Side-chain swaps in a nanobody against a bacterial branching enzyme

The target is a bacterial 1,4-alpha-glucan branching enzyme.

Target sequence: MTASHTRTAEGKAHTTTDHEVIRDWAEERGGHPATVKATEEDGHAGILRIDFAPKDEGLDEISWDEFFRKFDESELAFLYQDETSDGKPSRFHKFVRRSSAG

Starting nanobody, numbered sequentially rather than by an antibody scheme: QVQLVESGGGLVQAGGSLRLSCAASGFTFSDQIMAWYRQAPGKQRELVAAISEVAVAKYADFVKGRFTISRGNAKNTVYLQMNSLSVEDTAVYYCATIEFDEGYRSSQYWGQGTQVTVSS

Structure prediction before any mutation:
Amino acid sequence: MTASHTRTAEGKAHTTTDHEVIRDWAEERGGHPATVKATEEDGHAGILRIDFAPKDEGLDEISWDEFFRKFDESELAFLYQDETSDGKPSRFHKFVRRSSAG
Amino acid sequence: QVQLVESGGGLVQAGGSLRLSCAASGFTFSDQIMAWYRQAPGKQRELVAAISEVAVAKYADFVKGRFTISRGNAKNTVYLQMNSLSVEDTAVYYCATIEFDEGYRSSQYWGQGTQVTVSS
Repeated sequence: MTASHTRTAEGKAHTTTDHEVIRDWAEERGGHPATVKATEEDGHAGILRIDFAPKDEGLDEISWDEFFRKFDESELAFLYQDETSDGKPSRFHKFVRRSSAG
Repeated sequence: QVQLVESGGGLVQAGGSLRLSCAASGFTFSDQIMAWYRQAPGKQRELVAAISEVAVAKYADFVKGRFTISRGNAKNTVYLQMNSLSVEDTAVYYCATIEFDEGYRSSQYWGQGTQVTVSS
């Protein structure tokens, strides 16, 4: 029930748990859903990341379905910025806990 | 430069417990993924546990609730509490970090390891 009145004034940052918002934000910036290779086991996704071009050798791309399944399971929220201070698309983002996102 | 120093290893009887610590320096600890791996003689190094910057933990299936990873960001230290140890847990345990820079590019760094030996 978060009020609409939170962190939107500083640096144009937003927080969401909406899967389509996250996917659209990432894909518009050339990002792909990924997991950190070093934290995978037996084909199961480990810790989540967005992999921006050029491809990071330490990350494995996964499907958005797998990404969001793990995202929800881990009770994460997505903190992100649409534009940098000079108006260009921003890649700034963080995964935060849903309990701390309020 | 990144430095990771493990401690807390040693000899313990089966069924016993050990607490490993890994002191970190040379990077912004609170922003990075930390992990524990192990390597037994003649075997490949394998993930034991990892913990994200927001304290979301991942465990290898063989852990089966026996180990707990945690982090103390104020002390730049990651921990592994190991309970109900068996001889199969005998290995060198390594601390690792996966550091992401401002461009979201990863680098992985390792400590030198601490020996854990479980006697029957």

All structures and effects on binding described here come from computer predictions, not measurements.

Variant 1. Swapping I33V in CDR1 and Y104M in CDR3 is predicted to weaken binding greatly. In the parent sequence, Ile33 rests against the target's Val36, Ile47 and Arg49, while Tyr104 hydrogen-bonds to the target backbone at Arg91 and His93. Valine is shorter and methionine has no hydroxyl, so either swap could be costly, but the variant cannot be placed reliably enough to tell. The starting design remains the parent sequence.

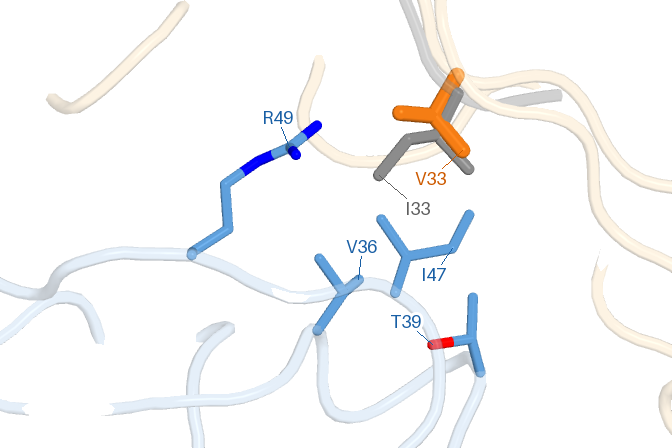
The I33V swap beside target Val36, Thr39, Ile47 and Arg49, with the old side chain gray, the new one orange and target residues blue. Only one of the repeated predictions is pictured each time, with dashes for its possible hydrogen bonds; a bond that most other predictions lack is treated as absent in the text.

Variant 2. With K58N in CDR2 and R105Y in CDR3, the modelled interaction stays about the same. Lys58 only grazes the target, whereas Asn58 meets its Gly46 and hydrogen-bonds to its Lys70. Tyr105 gives up arginine's bonds to the target backbone at Pro54 and Lys55, instead touching target Gly58 and bonding to Asp56 through its own backbone. Gains and losses may cancel, and neither swap is kept.

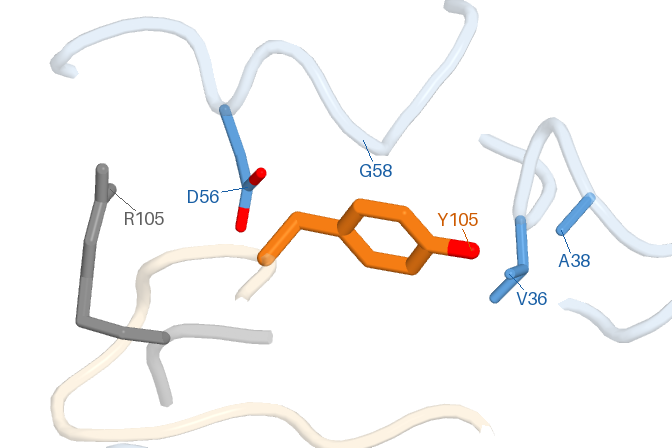
R105Y near target Val36, Ala38, Asp56 and Gly58, with the old binder laid onto the new pose.

Variant 3. Pairing K58Q with Y104G leaves predicted binding essentially unchanged. Like asparagine, Gln58 contacts target Gly46 and hydrogen-bonds to Lys70; an amide can accept a bond from lysine, which another charged lysine cannot. Gly104 has no side chain to replace tyrosine's contacts with target Arg91 and His93. The parent sequence stays as it is.

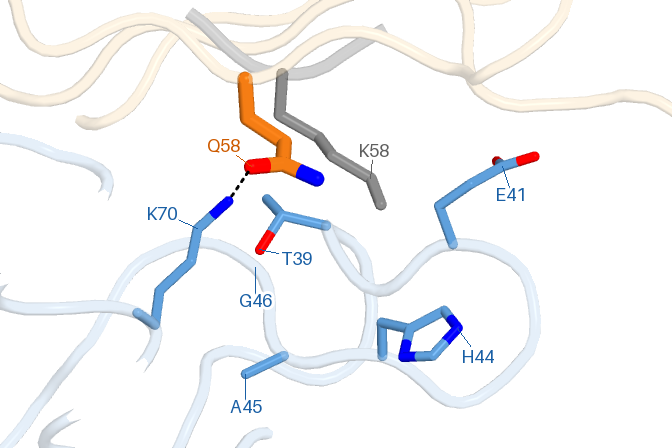
K58Q among target Thr39, Glu41, Gly46 and Lys70.

Variant 4. On its own, Y104G is predicted to weaken binding. The contacts with target Arg91 and His93 disappear again, and the glycine merely brushes target Asp56. This isolates the value of the tyrosine and suggests that K58Q offsets its loss in variant 3. The swap is dropped.

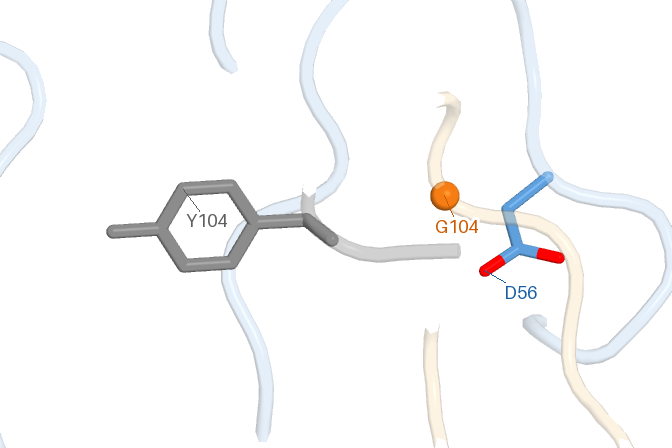
Y104G near target Asp56, with the old binder superimposed on the new pose.

Variant 5. When I33L joins V54T in CDR2, the modelled interaction gets much weaker. No dependable bound arrangement emerges, so only the old contacts offer clues. Leucine branches differently from isoleucine and may fit poorly against target Val36 and Ile47, while threonine puts a hydroxyl where Val54 lies against target Arg97. The effects cannot be separated, and both swaps are discarded.

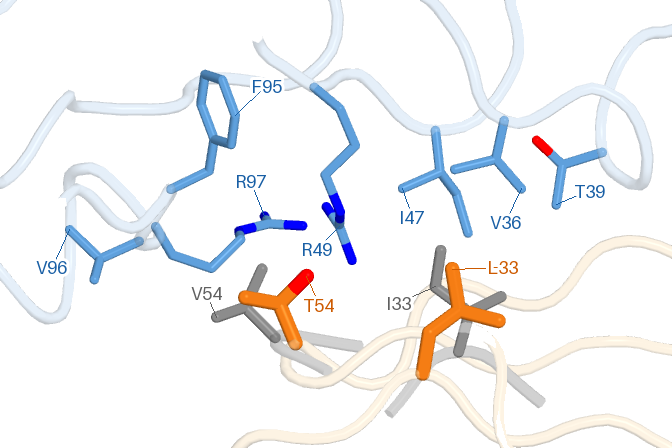
I33L and V54T with target Val36, Ile47, Arg49 and Arg97.

Variant 6. The CDR3 swap G103N is predicted to strengthen binding. Neither residue makes lasting contact with the target, although the binder's Lys58 now touches target Glu40. Replacing a flexible glycine might steady the loop that presents Tyr104, but the contacts do not establish a cause. G103N enters the parent sequence.

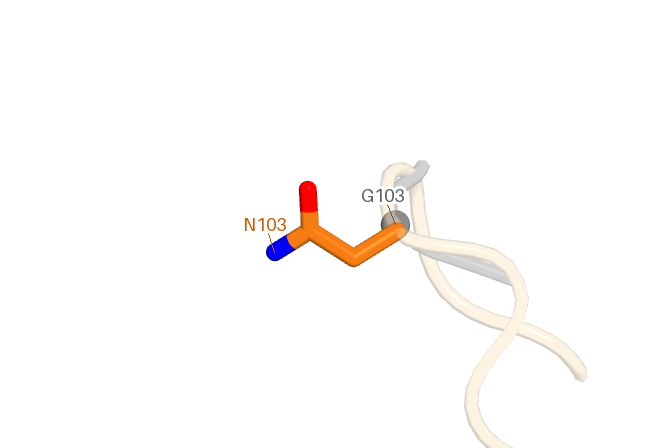
G103N, with no target residue close enough to be drawn.

Variant 7. Combining K58Q with Q108R in CDR3 makes the modelled interaction weaker. Gln58 bonds to target Lys70 but gives up lysine's packing against target Thr39, Glu40 and Gly46. Arg108 presses on target Ala38, which glutamine hardly reached. The lost packing or a bulky charge beside a small nonpolar residue could be responsible, and the pair is not kept.

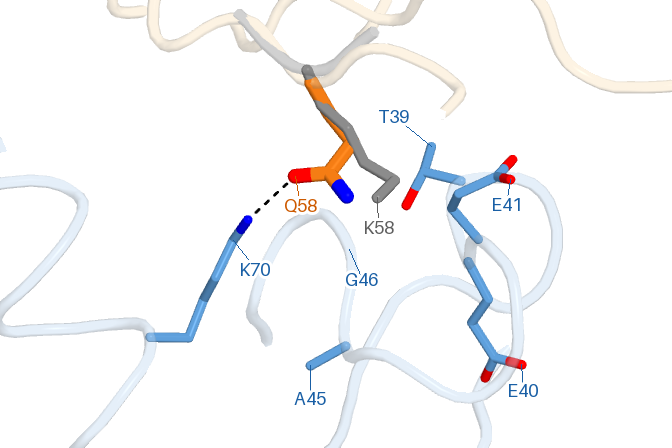
K58Q beside target Thr39, Glu40, Gly46 and Lys70.

Variant 8. Together, S52N in CDR2 and R105K are predicted to weaken binding. Asn52 still sits against target Ile47, though it brings a larger polar group to that hydrophobic side chain. Lys105 keeps the bonds to the target backbone at Pro54 and Lys55, but loses one that arginine now makes at Phe52, along with packing against Pro54. Either swap may contribute, and neither goes forward.

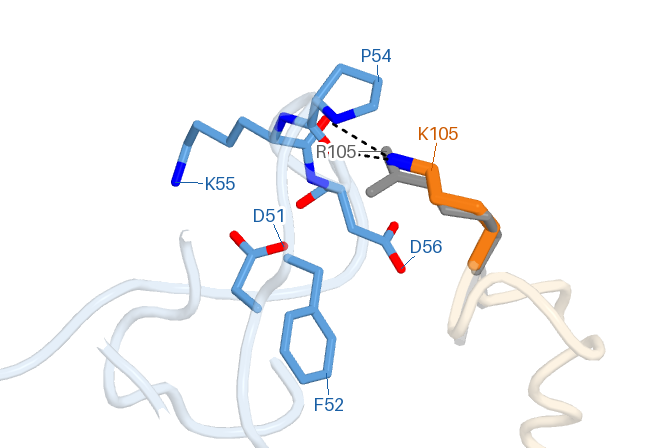
R105K with target Phe52, Pro54, Lys55 and Asp56.

Variant 9. With Y104P, the modelled interaction becomes far weaker. Proline retains none of tyrosine's contacts with target Phe52, Arg91 and His93. The binder's framework also slips, as Tyr37 and Leu47 lose their hold on target Ala38 and Thr39. Proline's constrained backbone may reshape CDR3 and shift the whole nanobody, and a new salt bridge from Lys58 to target Glu41 does not compensate. The swap is set aside.

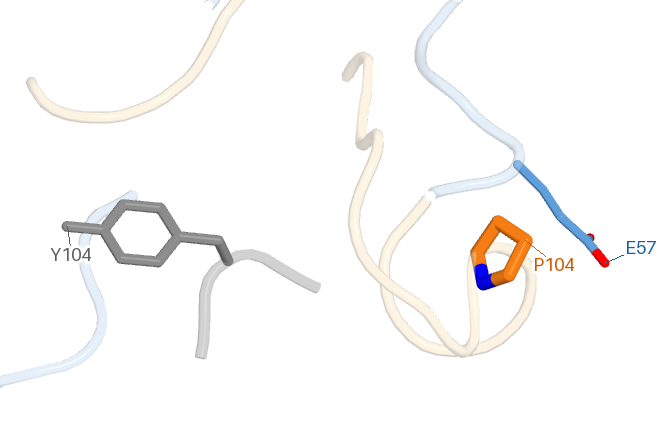
Y104P near target Glu57, with the old binder laid onto the new pose.

Variant 10. Introducing I51L in CDR2 and S106T in CDR3 weakens predicted binding. Ile51 scarcely reaches target Ile47, and Leu51 has no stable contact. Thr106 preserves serine's hydrogen bonds to target Asp56 and adds packing there and on Leu59. Elsewhere, binder Ile33 loses target Arg49 and binder Arg105 loses its bond to target Phe52, so small displacements may outweigh the added contact. The parent sequence is unchanged.

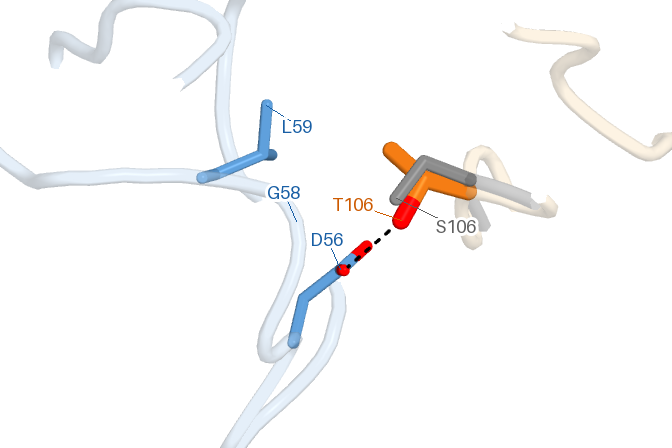
S106T beside target Asp56, Gly58 and Leu59.

Variant 11. Two CDR2 swaps, A55D and K58Q, make the modelled interaction stronger. Gln58 hydrogen-bonds to target Lys70 and, unlike in variant 7, stays against Gly46. Asp55 only skims target Arg97, as alanine did, though its negative charge could attract the arginine from a distance. Variants 3 and 4 support a role for glutamine, but its share here is unknown. Both swaps join the parent sequence.

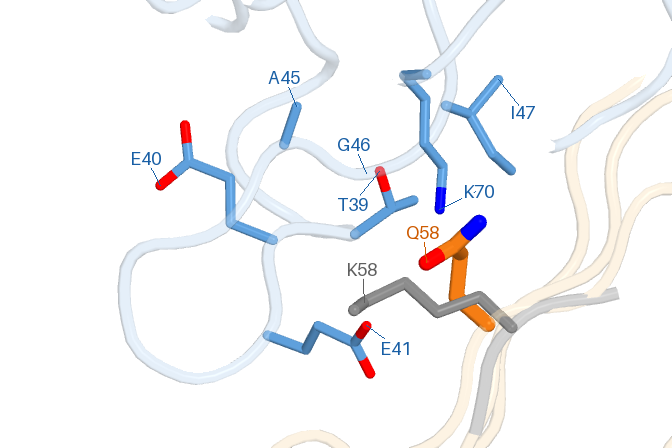
K58Q among target Thr39, Glu40, Gly46, Ile47 and Lys70.

Variant 12. R105K alone has little effect on predicted binding. Lysine still lies against target Asp56 and bonds to the backbone at Phe52 and Pro54, though the bond to target Lys55 is lost. A long, positive hydrogen-bond donor seems sufficient for this loop. That casts suspicion on S52N in variant 8, although the parent sequence has since changed. Arg105 stays.

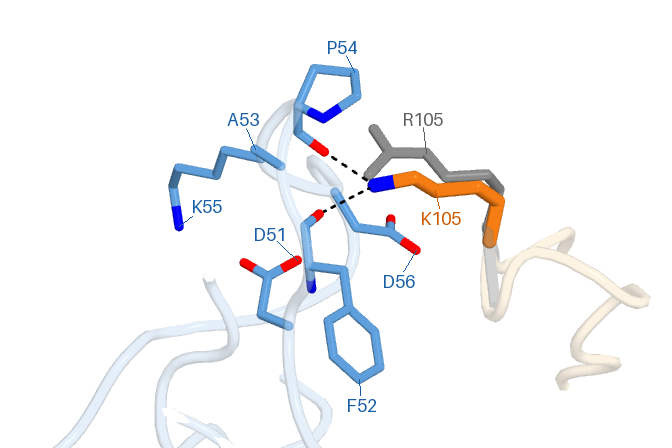
R105K along the target stretch from Asp51 to Asp56.

Variant 13. The swaps V54I and Y104G are predicted to weaken binding sharply. Ile54 contacts target Phe95 and Val96, abandoning valine's packing and backbone hydrogen bond with target Arg97. Gly104 again forfeits the tyrosine contacts, and neighbouring Arg105 loses its bond to target Pro54. The drop exceeds that in variant 4, which may reflect the bulkier isoleucine or the newer parent sequence. Neither swap is retained.

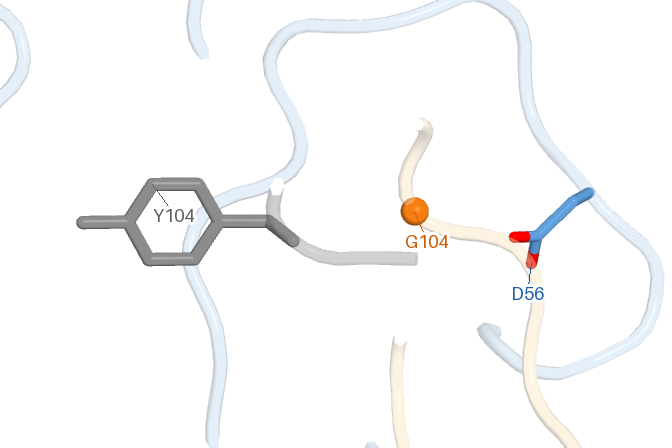
Y104G and target Asp56, with the old binder overlaid on the new pose.

Variant 14. With I33R and the CDR2 swap V56S, the modelled interaction gets much weaker. In the parent sequence, Ile33 covers target Val36 and Ile47, and Val56 touches target Ser74. Arginine would bring charge to a hydrophobic patch near target Arg49, while serine offers less packing surface. These remain guesses because the variant's placement is uncertain, and it is dropped.

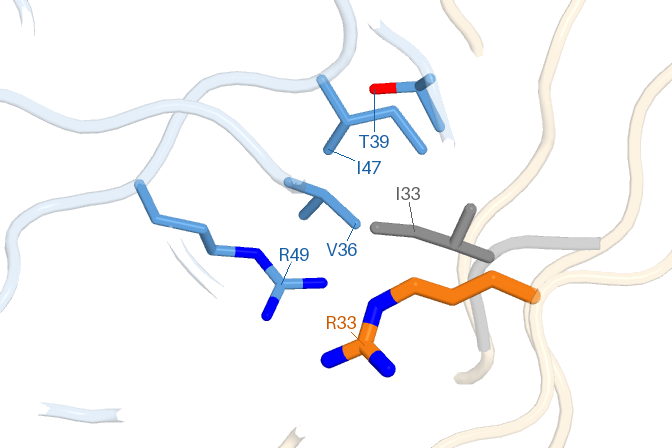
I33R with target Val36, Thr39, Ile47 and Arg49.

Variant 15. Making Q58N and Y104F together is predicted to weaken binding greatly. Asn58 preserves the contacts with target Gly46 and Lys70, but Phe104 leaves the site formed by target Phe52, Arg91 and His93. Phenylalanine lacks only tyrosine's hydroxyl, suggesting that this group's bonds to the target backbone hold the ring in place. Y104F is the likelier cause, though it is not tested alone, and neither swap is kept.

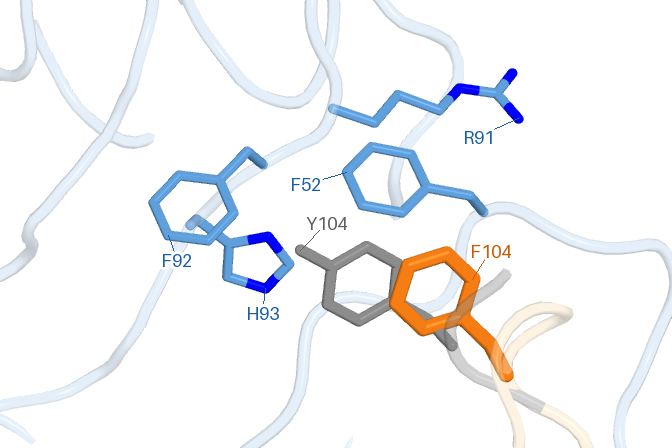
Y104F with target Phe52, Arg91, Phe92 and His93.

Variant 16. After the single swap R105Y, the modelled interaction is far weaker. Tyrosine rests on target Ala53 and Asp56 but makes none of arginine's bonds to the target backbone, and binder Tyr104 loses its bond to target His93. The same swap is tolerated in variant 2, where it accompanies K58N and forms a backbone bond to target Asp56, so its cost seems to depend on context. The parent sequence keeps arginine.

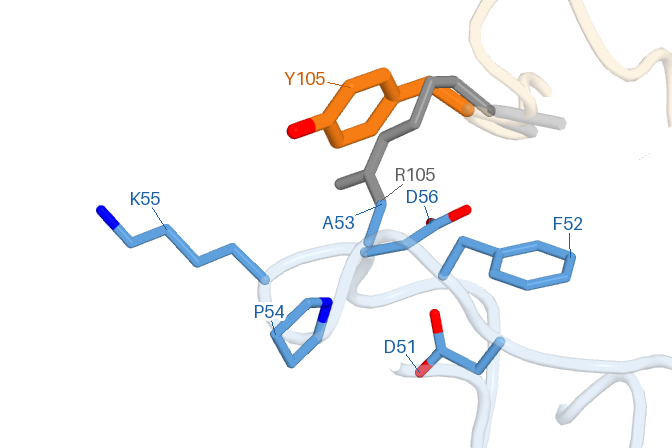
R105Y beside target Phe52, Ala53, Pro54, Lys55 and Asp56.

Variant 17. Q32N in CDR1 and E99I in CDR3 are together predicted to strengthen binding. Neither position has a persistent target contact before or after, so the contacts do not explain the gain. The swaps adjoin the binder's Ile33, Ile98 and Phe100, which all meet target Val36, and might help position them. Both are carried into the parent sequence.

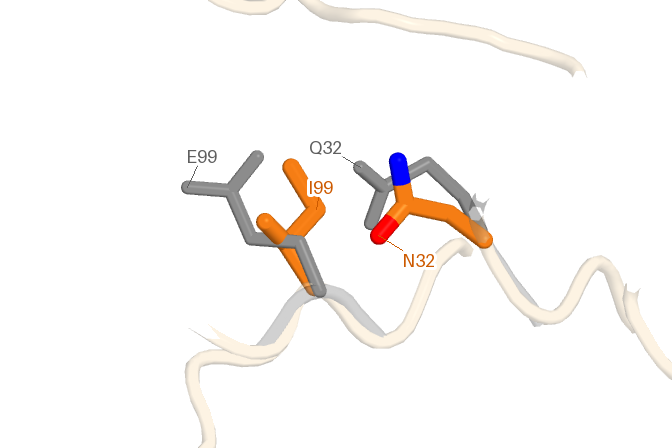
Q32N and E99I, with no target residue near enough to be drawn.

Variant 18. With A50G and V56L in CDR2, the modelled interaction gets weaker. Glycine removes the methyl group that Ala50 sets against target Thr39. Leu56 keeps contact with target Arg97 but trades Ser74 for Leu76. A gap at position 50 or a poorer fit at 56 could account for the result, and neither swap is adopted.

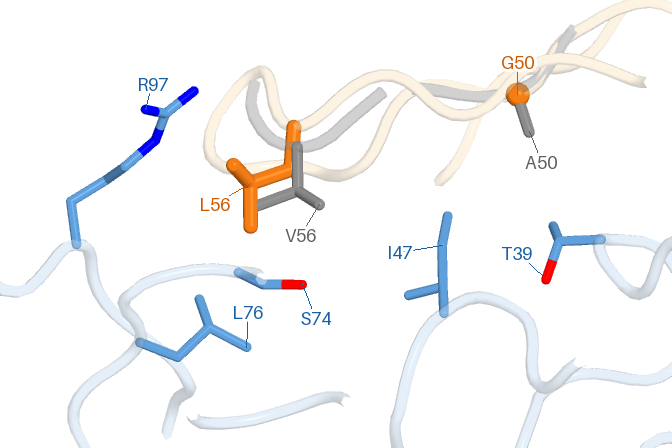
V56L and A50G with target Thr39, Ile47, Ser74, Leu76 and Arg97.

The best design overall is variant 17, which carries Q32N, A55D, K58Q, E99I and G103N. Its interface is modelled with confidence, and its predicted binding is much stronger than that of the starting nanobody.

Final sequence: QVQLVESGGGLVQAGGSLRLSCAASGFTFSDNIMAWYRQAPGKQRELVAAISEVDVAQYADFVKGRFTISRGNAKNTVYLQMNSLSVEDTAVYYCATIIFDENYRSSQYWGQGTQVTVSS

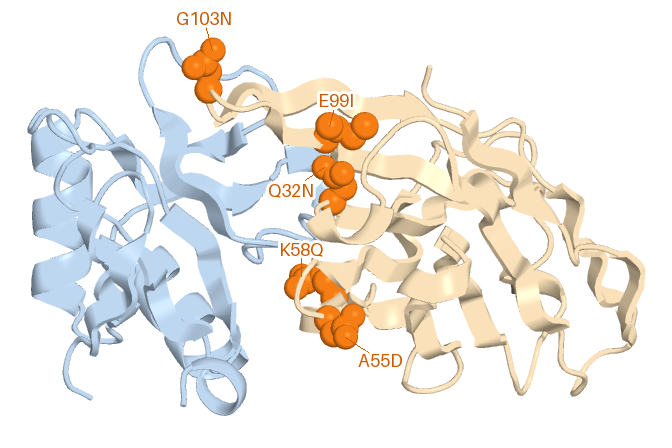
The whole final complex, with the target pale blue, the binder pale orange and side chains that differ from the start as orange spheres.

The predictions favor a binder whose CDR3 hydrogen-bonds to the target's backbone. That means tyrosine at 104, with its hydroxyl reaching target Arg91 and His93, and arginine or lysine at 105 for the target loop from Phe52 to Asp56. Binder Ser106 adds further bonds to that aspartate.

They also favor nonpolar cover for target Val36 and its surroundings, supplied by Ile33, Ile98 and Phe100, with binder Tyr37, Leu47 and Ala50 holding target Ala38 and Thr39. In CDR2, the preferred design has a small serine at 52 against target Ile47, Glu53 in a salt bridge with target Arg49, valines at 54 and 56 against target Arg97, and a neutral amide at 58 for target Lys70. Positions without direct contact matter too, as the binder's Asn103 and its Asn32 and Ile99 pair show.

The predictions argue against replacing Tyr104 or putting tyrosine at 105. They also suggest leaving Ile33 and Val54 alone, although that evidence comes only from paired swaps. Even a chemically similar replacement deserves caution where it removes a hydrogen-bonding group or alters the shape of a closely fitted side chain.